Scientist: The target is a UTRA domain-containing protein from Actinomycetes: MIPESWREHRRDDDNELLGYIDELDGRFQARTLFGFPLGKAGDETIAEHLLDSLGLSYLAERWLLTIDGRDDPITVQIAETNPEVVTLRSVDYGYEGDYGTPFTLVVPASPSQLRPERPIA

The starting binder is a nanobody, numbered sequentially rather than by an antibody scheme: QVKLEESGGGLVQAGGSLRLSCAASGRTDSILLMGWFRQTPGKERELVAAINWRSGRPHYADSVKGRFTISRDNAKSTVYLQMNSLKPEDTAVYYCAAFLSIDQDFYWGPGTQVTVSS

Co-folded model of the target and the binder:
Amino acid sequence: MIPESWREHRRDDDNELLGYIDELDGRFQARTLFGFPLGKAGDETIAEHLLDSLGLSYLAERWLLTIDGRDDPITVQIAETNPEVVTLRSVDYGYEGDYGTPFTLVVPASPSQLRPERPIA
Amino acid sequence: QVKLEESGGGLVQAGGSLRLSCAASGRTDSILLMGWFRQTPGKERELVAAINWRSGRPHYADSVKGRFTISRDNAKSTVYLQMNSLKPEDTAVYYCAAFLSIDQDFYWGPGTQVTVSS
Repeated sequence: MIPESWREHRRDDDNELLGYIDELDGRFQARTLFGFPLGKAGDETIAEHLLDSLGLSYLAERWLLTIDGRDDPITVQIAETNPEVVTLRSVDYGYEGDYGTPFTLVVPASPSQLRPERPIA
Repeated sequence: QVKLEESGGGLVQAGGSLRLSCAASGRTDSILLMGWFRQTPGKERELVAAINWRSGRPHYADSVKGRFTISRDNAKSTVYLQMNSLKPEDTAVYYCAAFLSIDQDFYWGPGTQVTVSS
């Protein structure tokens, strides 16, 4: 469940829910629809503008899912998200299960279990 | 890492125009956003404009809407800020910024001074 203390942040022109703003001790953390922290906690206006500028494009990025019993994470895409769960689908040809195998995580998803795929430096 | 290099700042009279450029080099294939922030002494940095690198959709601070235009050239990993109808309150150091990873902070350029005289 999305914490009640997290403020919804919506785009002004179409009222689209983009994510949340989480305040702690005067610092503000932008968060995705499934609670993953966007950027670093800091100034409120920067957190709001990050959500406005990024929109929902983070949903189209690739993510890495860690599951029990497997050393390597699985490359996934976000299929669906609501305040209670996020549904992922495998897009990893190296995963022993079928391409498109669904996974479900409780929201907010743990950063240790679901994290953005990063390009090789 | 990404390296950001700004150009185009300077001194201009109120009502004038300047065009800022910022070229990114390094890990440019992962850019999600690019844009500009500005800072005056004693204040925190504030967003001026940003562009979603994938979609090309711009976002502007209210104080610059209708006067500033952000644009991009993905092939050159370069973002531009056309600043028209400049006002003395636009005087600031302008920092190019890039957002590459959802879980990290912005990368920043060294900044370029824009001074608008009345």

Where do they meet?

Colleague: The nanobody's CDR1, CDR2 and framework cover a helical stretch of the target from Ile46 to Ser57, with CDR2 also reaching Asp13 and Glu61. CDR3 lies against the target's Leu38 to Lys40, Tyr58, Trp63 and Pro116. All structures and binding effects here are computed, not measured.

Scientist: What does arginine in place of the nanobody's Phe99 do?

Colleague: Predicted affinity decreases sharply. The phenylalanine rests against target Gly39 and Leu50, and the mutant has no reliable pose. This greasy spot probably cannot accommodate a charge.

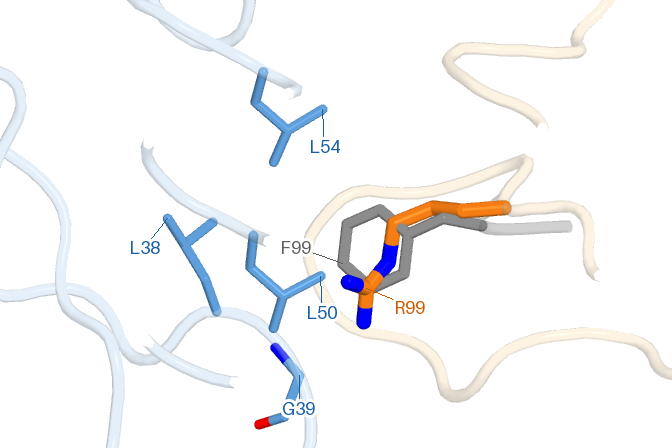
Arginine (orange) in place of Phe99 (gray), with target Leu38, Gly39, Leu50 and Leu54 in blue. Only one of the repeated predictions is pictured each time, with dashes for its possible hydrogen bonds; the text follows the consensus of the predictions, so the two can differ.

Scientist: And isoleucine in place of Leu33, in CDR1?

Colleague: It ranks far worse. Leucine sits against target Ser53 and Leu54, while isoleucine yields no trustworthy complex. Branching nearer the backbone may fit poorly here.

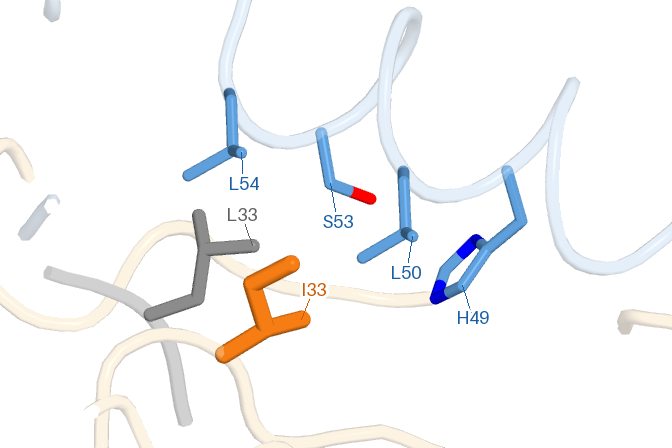
Isoleucine in place of Leu33, near target Ser53 and Leu54.

Scientist: What about glycine in place of Ser30, serine in place of Asp105 and histidine in place of Phe106?

Colleague: That mutant ranks far worse, and its placement is uncertain. The original residues respectively touch target Pro119, meet Lys40, and graze Ile46 and Leu50. No single mutation can be blamed.

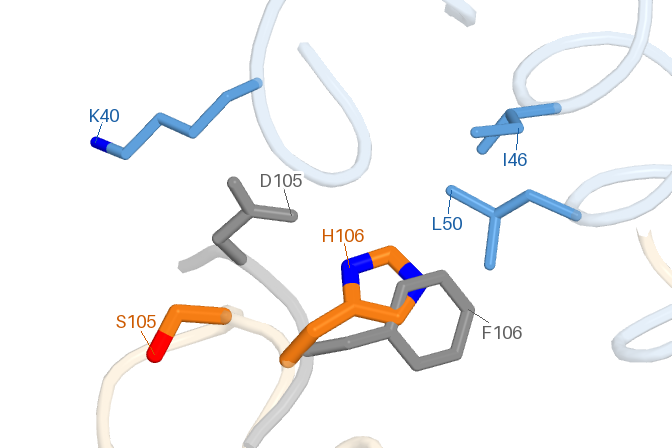
Histidine in place of Phe106 and serine in place of Asp105, overlaid on the earlier pose near target Lys40, Ile46 and Leu50.

Scientist: Tryptophan in place of Arg27, isoleucine in place of Ser30 and asparagine in place of Phe106?

Colleague: Predicted affinity decreases greatly. The first two positions originally touch the target's tail, at Ala121 and Pro119. Without a dependable pose, the cause stays unclear.

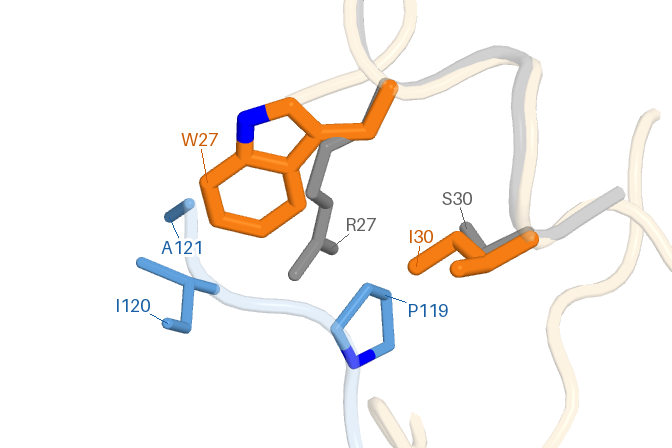
Tryptophan in place of Arg27 and isoleucine in place of Ser30, overlaid on the earlier pose near target Pro119 to Ala121.

Scientist: Tyrosine in place of Arg27, leucine in place of Arg54 and glutamate in place of Asp103?

Colleague: This ranks worse. Tyrosine still touches target Ala121, but position 54 loses its salt bridge to target Glu61, and position 103 its bonds to target Arg118 and Lys40. Those polar losses plausibly contribute.

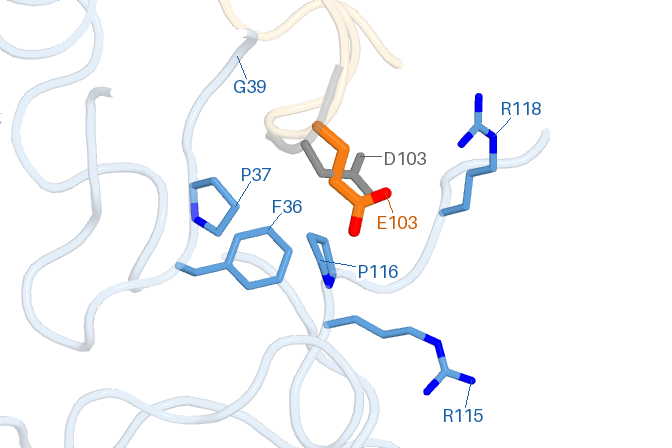
Glutamate in place of Asp103, near target Phe36, Pro116 and Arg118.

Scientist: How does aspartate in place of Asn52 fare?

Colleague: It ranks far worse, with no convincing pose. Asparagine hydrogen-bonds to target Ser57 and the backbone of Ser53 and Leu54. Aspartate's side chain cannot donate hydrogen bonds, which probably breaks that network.

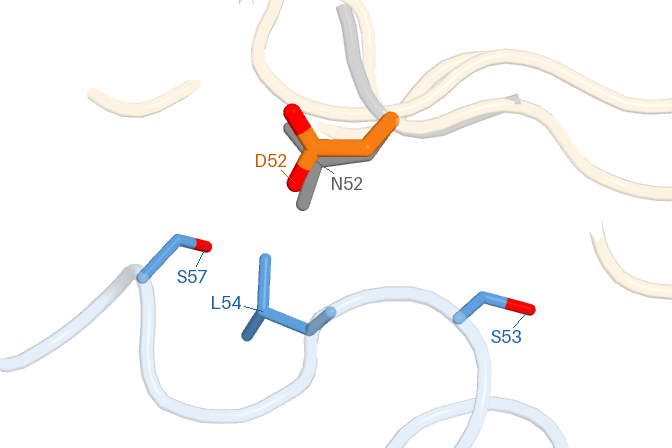
Aspartate in place of Asn52, overlaid on the earlier pose near target Ser53, Leu54 and Ser57.

Scientist: Methionine in place of Arg57?

Colleague: Predicted affinity decreases steeply, and the pose becomes uncertain. Arginine lies against target Arg11 despite their like charges and forms a salt bridge with Asp13, something neutral methionine cannot do.

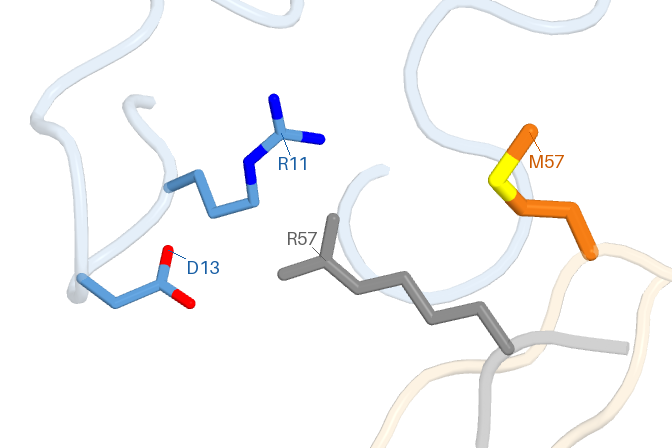
Methionine in place of Arg57, near target Arg11 and Asp13.

Scientist: Glutamate in place of Asp103, leucine in place of Gln104 and threonine in place of Asp105?

Colleague: Together they rank far worse. This CDR3 stretch originally engages target Lys40 and Arg118, so losing negative charge may hurt, but the mutant's structure is too uncertain to tell.

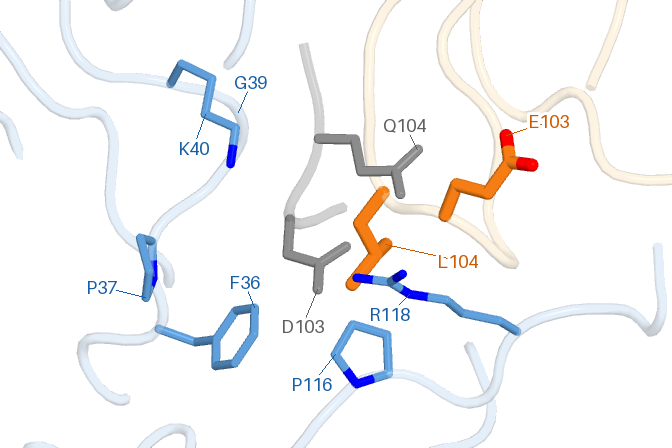
Glutamate in place of Asp103 and leucine in place of Gln104, overlaid on the earlier pose near target Lys40 and Arg118.

Scientist: Tryptophan in place of Phe99?

Colleague: Predicted affinity increases, making this the current lead. The larger ring keeps target Leu50 and trades Gly39 for Leu38, probably filling the hydrophobic patch better. Nearby, binder Asp105 gains a salt bridge to target Lys40, and binder Phe106 settles against target Leu50.

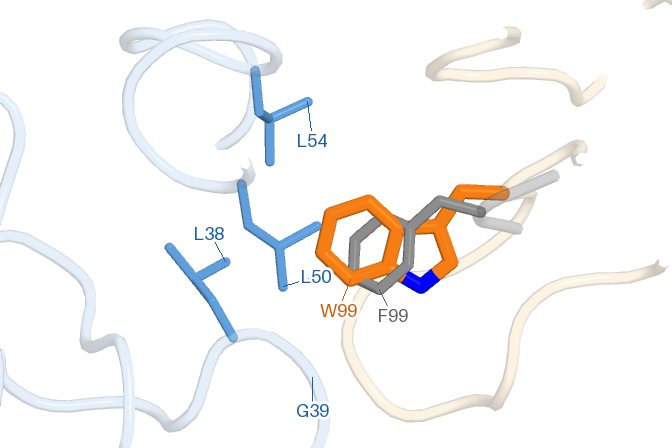
Tryptophan in place of Phe99, near target Leu38, Leu50 and Leu54.

Scientist: On that lead, aspartate in place of Ser101?

Colleague: It ranks far worse and cannot be placed reliably. Serine only brushes target Pro116 and Arg118. Repulsion from the target's nearby Glu61 and Glu117 is one possible cause.

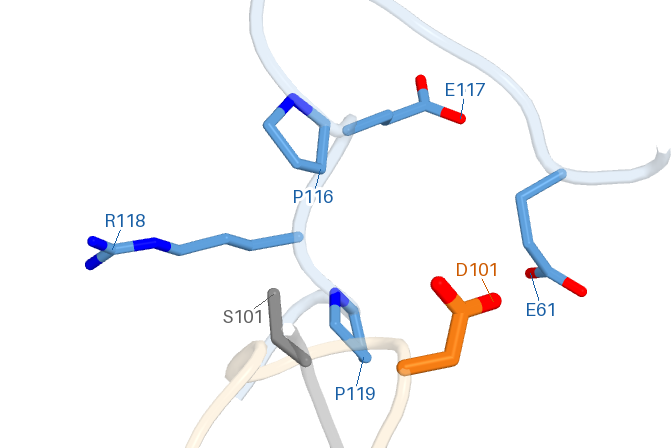
Aspartate in place of Ser101, overlaid on the earlier pose near target Glu61, Pro116 and Glu117.

Scientist: Serine in place of Arg54, lysine in place of Arg57 and methionine in place of Ile102?

Colleague: Predicted affinity decreases. Arg54 has no steady partner in this lead, lysine keeps the bridge to target Asp13, and methionine exchanges target Phe36 for Tyr58 and Glu61. Binder Leu32, Asp103 and Gln104 lose contacts, but no single cause stands out.

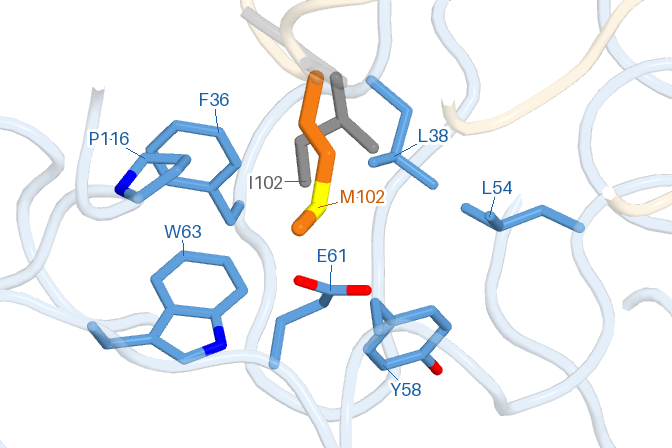
Methionine in place of Ile102, near target Leu38, Tyr58 and Trp63.

Scientist: Asparagine in place of His59, with tryptophan in place of both Ser101 and Ile102?

Colleague: This ranks better and becomes the current lead. The pose shifts, and Trp101 occupies much of Ile102's former site, lying against target Tyr58, Glu61, Trp63 and Pro116 and hydrogen-bonding to the Arg62 backbone. Trp102 moves onto target Glu117, Arg118 and Pro119. Asn59 hydrogen-bonds to target Ser53, whereas histidine bonds to His49.

Binder Gln104 also gains target Leu38 and the Gly39 backbone, while binder Asp103 leaves target Phe36 and Pro116. Broader aromatic coverage may help, but the mutations' effects cannot be separated.

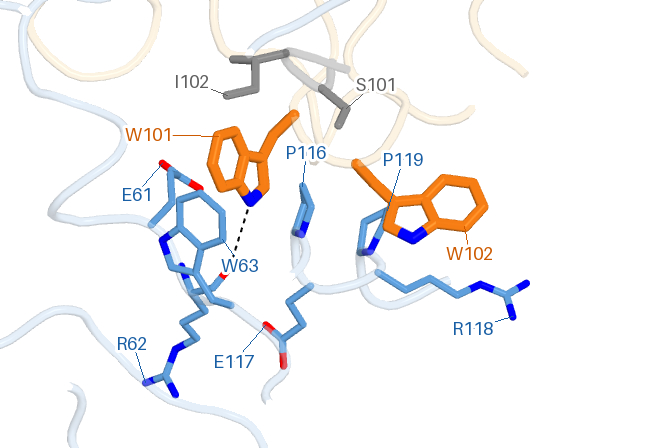
Tryptophan in place of Ser101 and Ile102, near target Trp63 and Pro116 to Pro119, with the old binder overlaid on the new pose.

Scientist: Tyrosine in place of Asn59?

Colleague: It ranks worse. The hydrogen bond and packing move from target Ser53 to Asp52, suggesting that the shorter reach to Ser53 fits better.

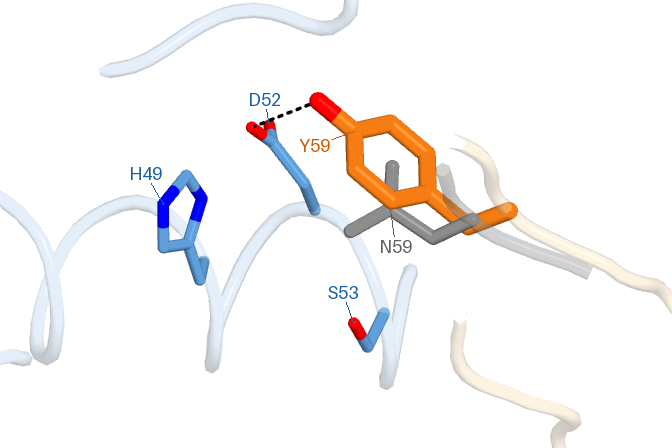
Tyrosine in place of Asn59, near target Asp52 and Ser53.

Scientist: Histidine in place of Leu32, glutamate in place of Arg57 and phenylalanine in place of Trp101?

Colleague: There is a large decrease in predicted affinity. Histidine gains a hydrogen bond to target Glu61, but glutamate loses the bridge to Asp13, which may repel it. Phenylalanine keeps target Tyr58, Trp63 and Pro116 but loses Glu61, and has no ring NH for the Arg62 backbone.

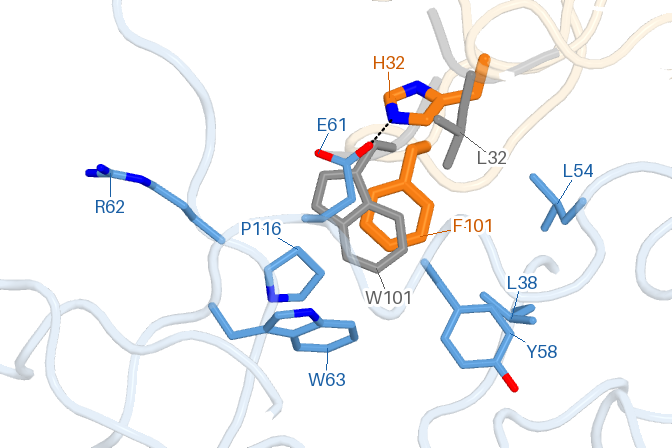
Phenylalanine in place of Trp101 and histidine in place of Leu32, near target Glu61, Arg62 and Trp63.

Scientist: Aspartate in place of Asn59, asparagine in place of Gln104 and isoleucine in place of Phe106?

Colleague: The mutant ranks far worse. In a shifted pose, position 59 leaves target Ser53 for Thr45 and His49, and position 104 swaps its contacts for a backbone bond to target Lys40. Isoleucine finds no steady partner, and binder Leu32, Leu33 and Asn52 all lose contacts.

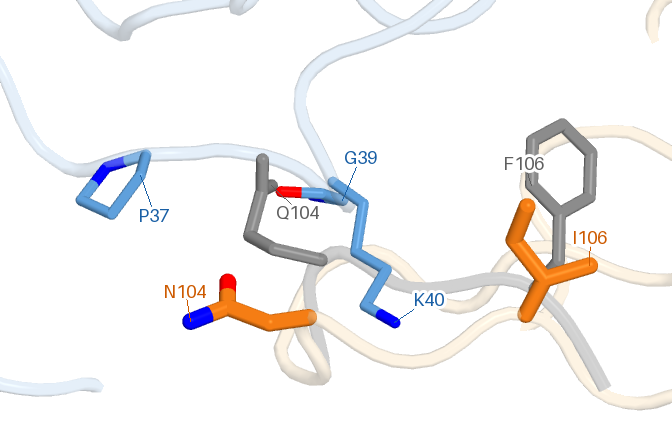
Asparagine in place of Gln104 and isoleucine in place of Phe106, with target Gly39 and Lys40 and the old binder overlaid on the new pose.

Scientist: Glycine in place of Asn59?

Colleague: Predicted affinity decreases sharply. Without a side chain, the contact with target Ser53 disappears, and binder Trp102 also loses target Glu117. This suggests the asparagine matters in the current lead.

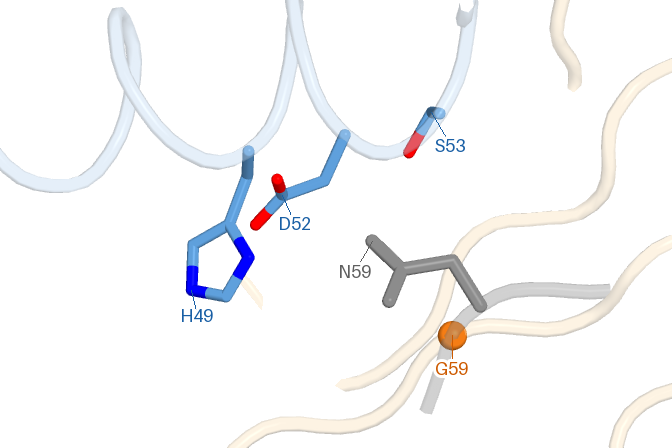
Glycine in place of Asn59, near target His49, Asp52 and Ser53.

Scientist: Histidine in place of Arg57, arginine in place of Trp102 and proline in place of Phe106?

Colleague: That ranks far worse, with no credible pose. It removes target Asp13's partner and the ring covering target Glu117 to Pro119, and proline may distort CDR3. Any of these could contribute.

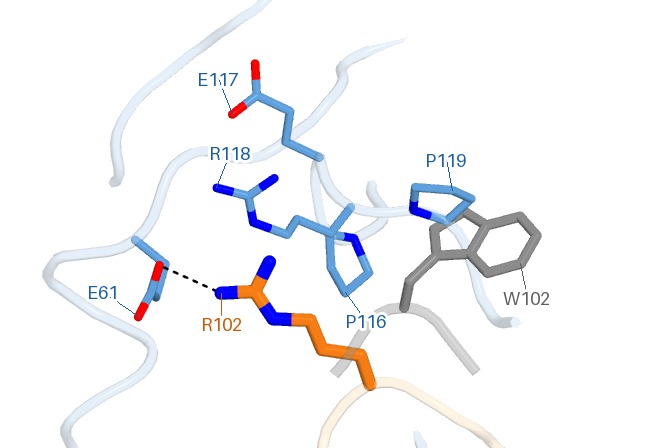
Arginine in place of Trp102, near target Glu117, Arg118 and Pro119.

Scientist: Glutamine in place of Ser30, alanine in place of Arg54 and lysine in place of Asn59?

Colleague: Predicted affinity decreases greatly. The pose shifts, with lysine bridging to target Asp52 but leaving Ser53. Alanine loses the bridge to target Glu61, and position 30 still only grazes target Pro119. The new charge pairing apparently cannot offset the losses.

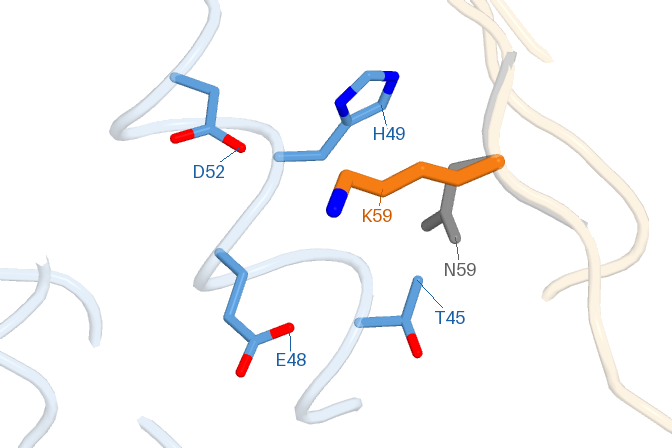
Lysine in place of Asn59, near target Thr45, His49 and Asp52, with the old binder overlaid on the new pose.

Scientist: Aspartate in place of Leu32, phenylalanine in place of Leu33 and lysine in place of Arg54?

Colleague: It ranks worse. Phenylalanine adds target Leu50, and lysine keeps the bridge to Glu61, but aspartate puts a probably unfavorable negative charge beside that glutamate. Binder Trp101 also loses its bond to target Arg62.

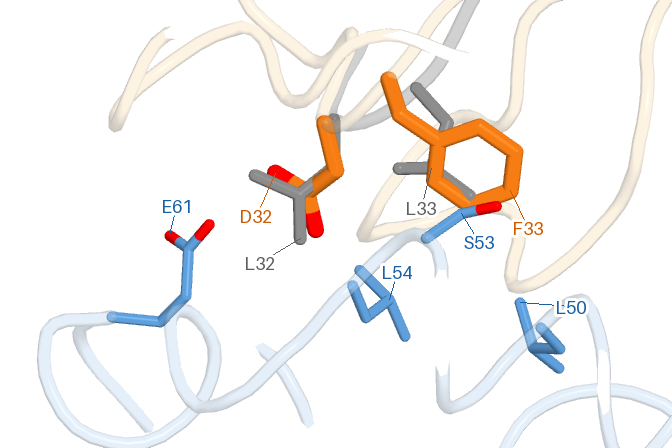
Phenylalanine in place of Leu33 and aspartate in place of Leu32, near target Leu50, Leu54 and Glu61.

Scientist: Which design ranks best overall?

Colleague: The one carrying Asn59, Trp99, Trp101 and Trp102, which ranks far better than the start and has a confidently predicted interface: QVKLEESGGGLVQAGGSLRLSCAASGRTDSILLMGWFRQTPGKERELVAAINWRSGRPNYADSVKGRFTISRDNAKSTVYLQMNSLKPEDTAVYYCAAWLWWDQDFYWGPGTQVTVSS

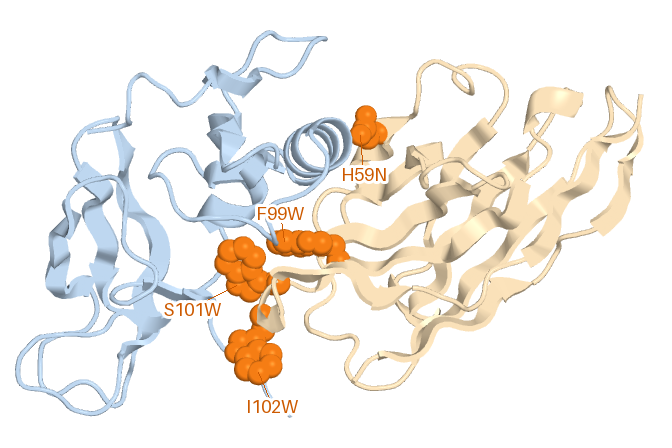
The final complex, with the target pale blue, the binder pale orange and the changed side chains as orange spheres.

Scientist: So what does this target want from a binder?

Colleague: The predictions favor large aromatics in CDR3: Trp99 on target Leu38, Leu50 and Leu54, Trp101 against target Tyr58, Trp63 and Pro116, and Trp102 along target Glu117 to Pro119. Only Trp99's benefit is seen in isolation.

Along the target helix, they favor leucines at binder positions 32 and 33 and small neutral amides at 52 and 59. Around these sit complementary charges, with binder Arg54, Arg57 and Asp105 facing target Glu61, Asp13 and Lys40 respectively.

They disfavor arginine at 99, aspartate at 52 or 101, isoleucine at 33, losing the positive charge at 57, and replacements at 59 that give up target Ser53.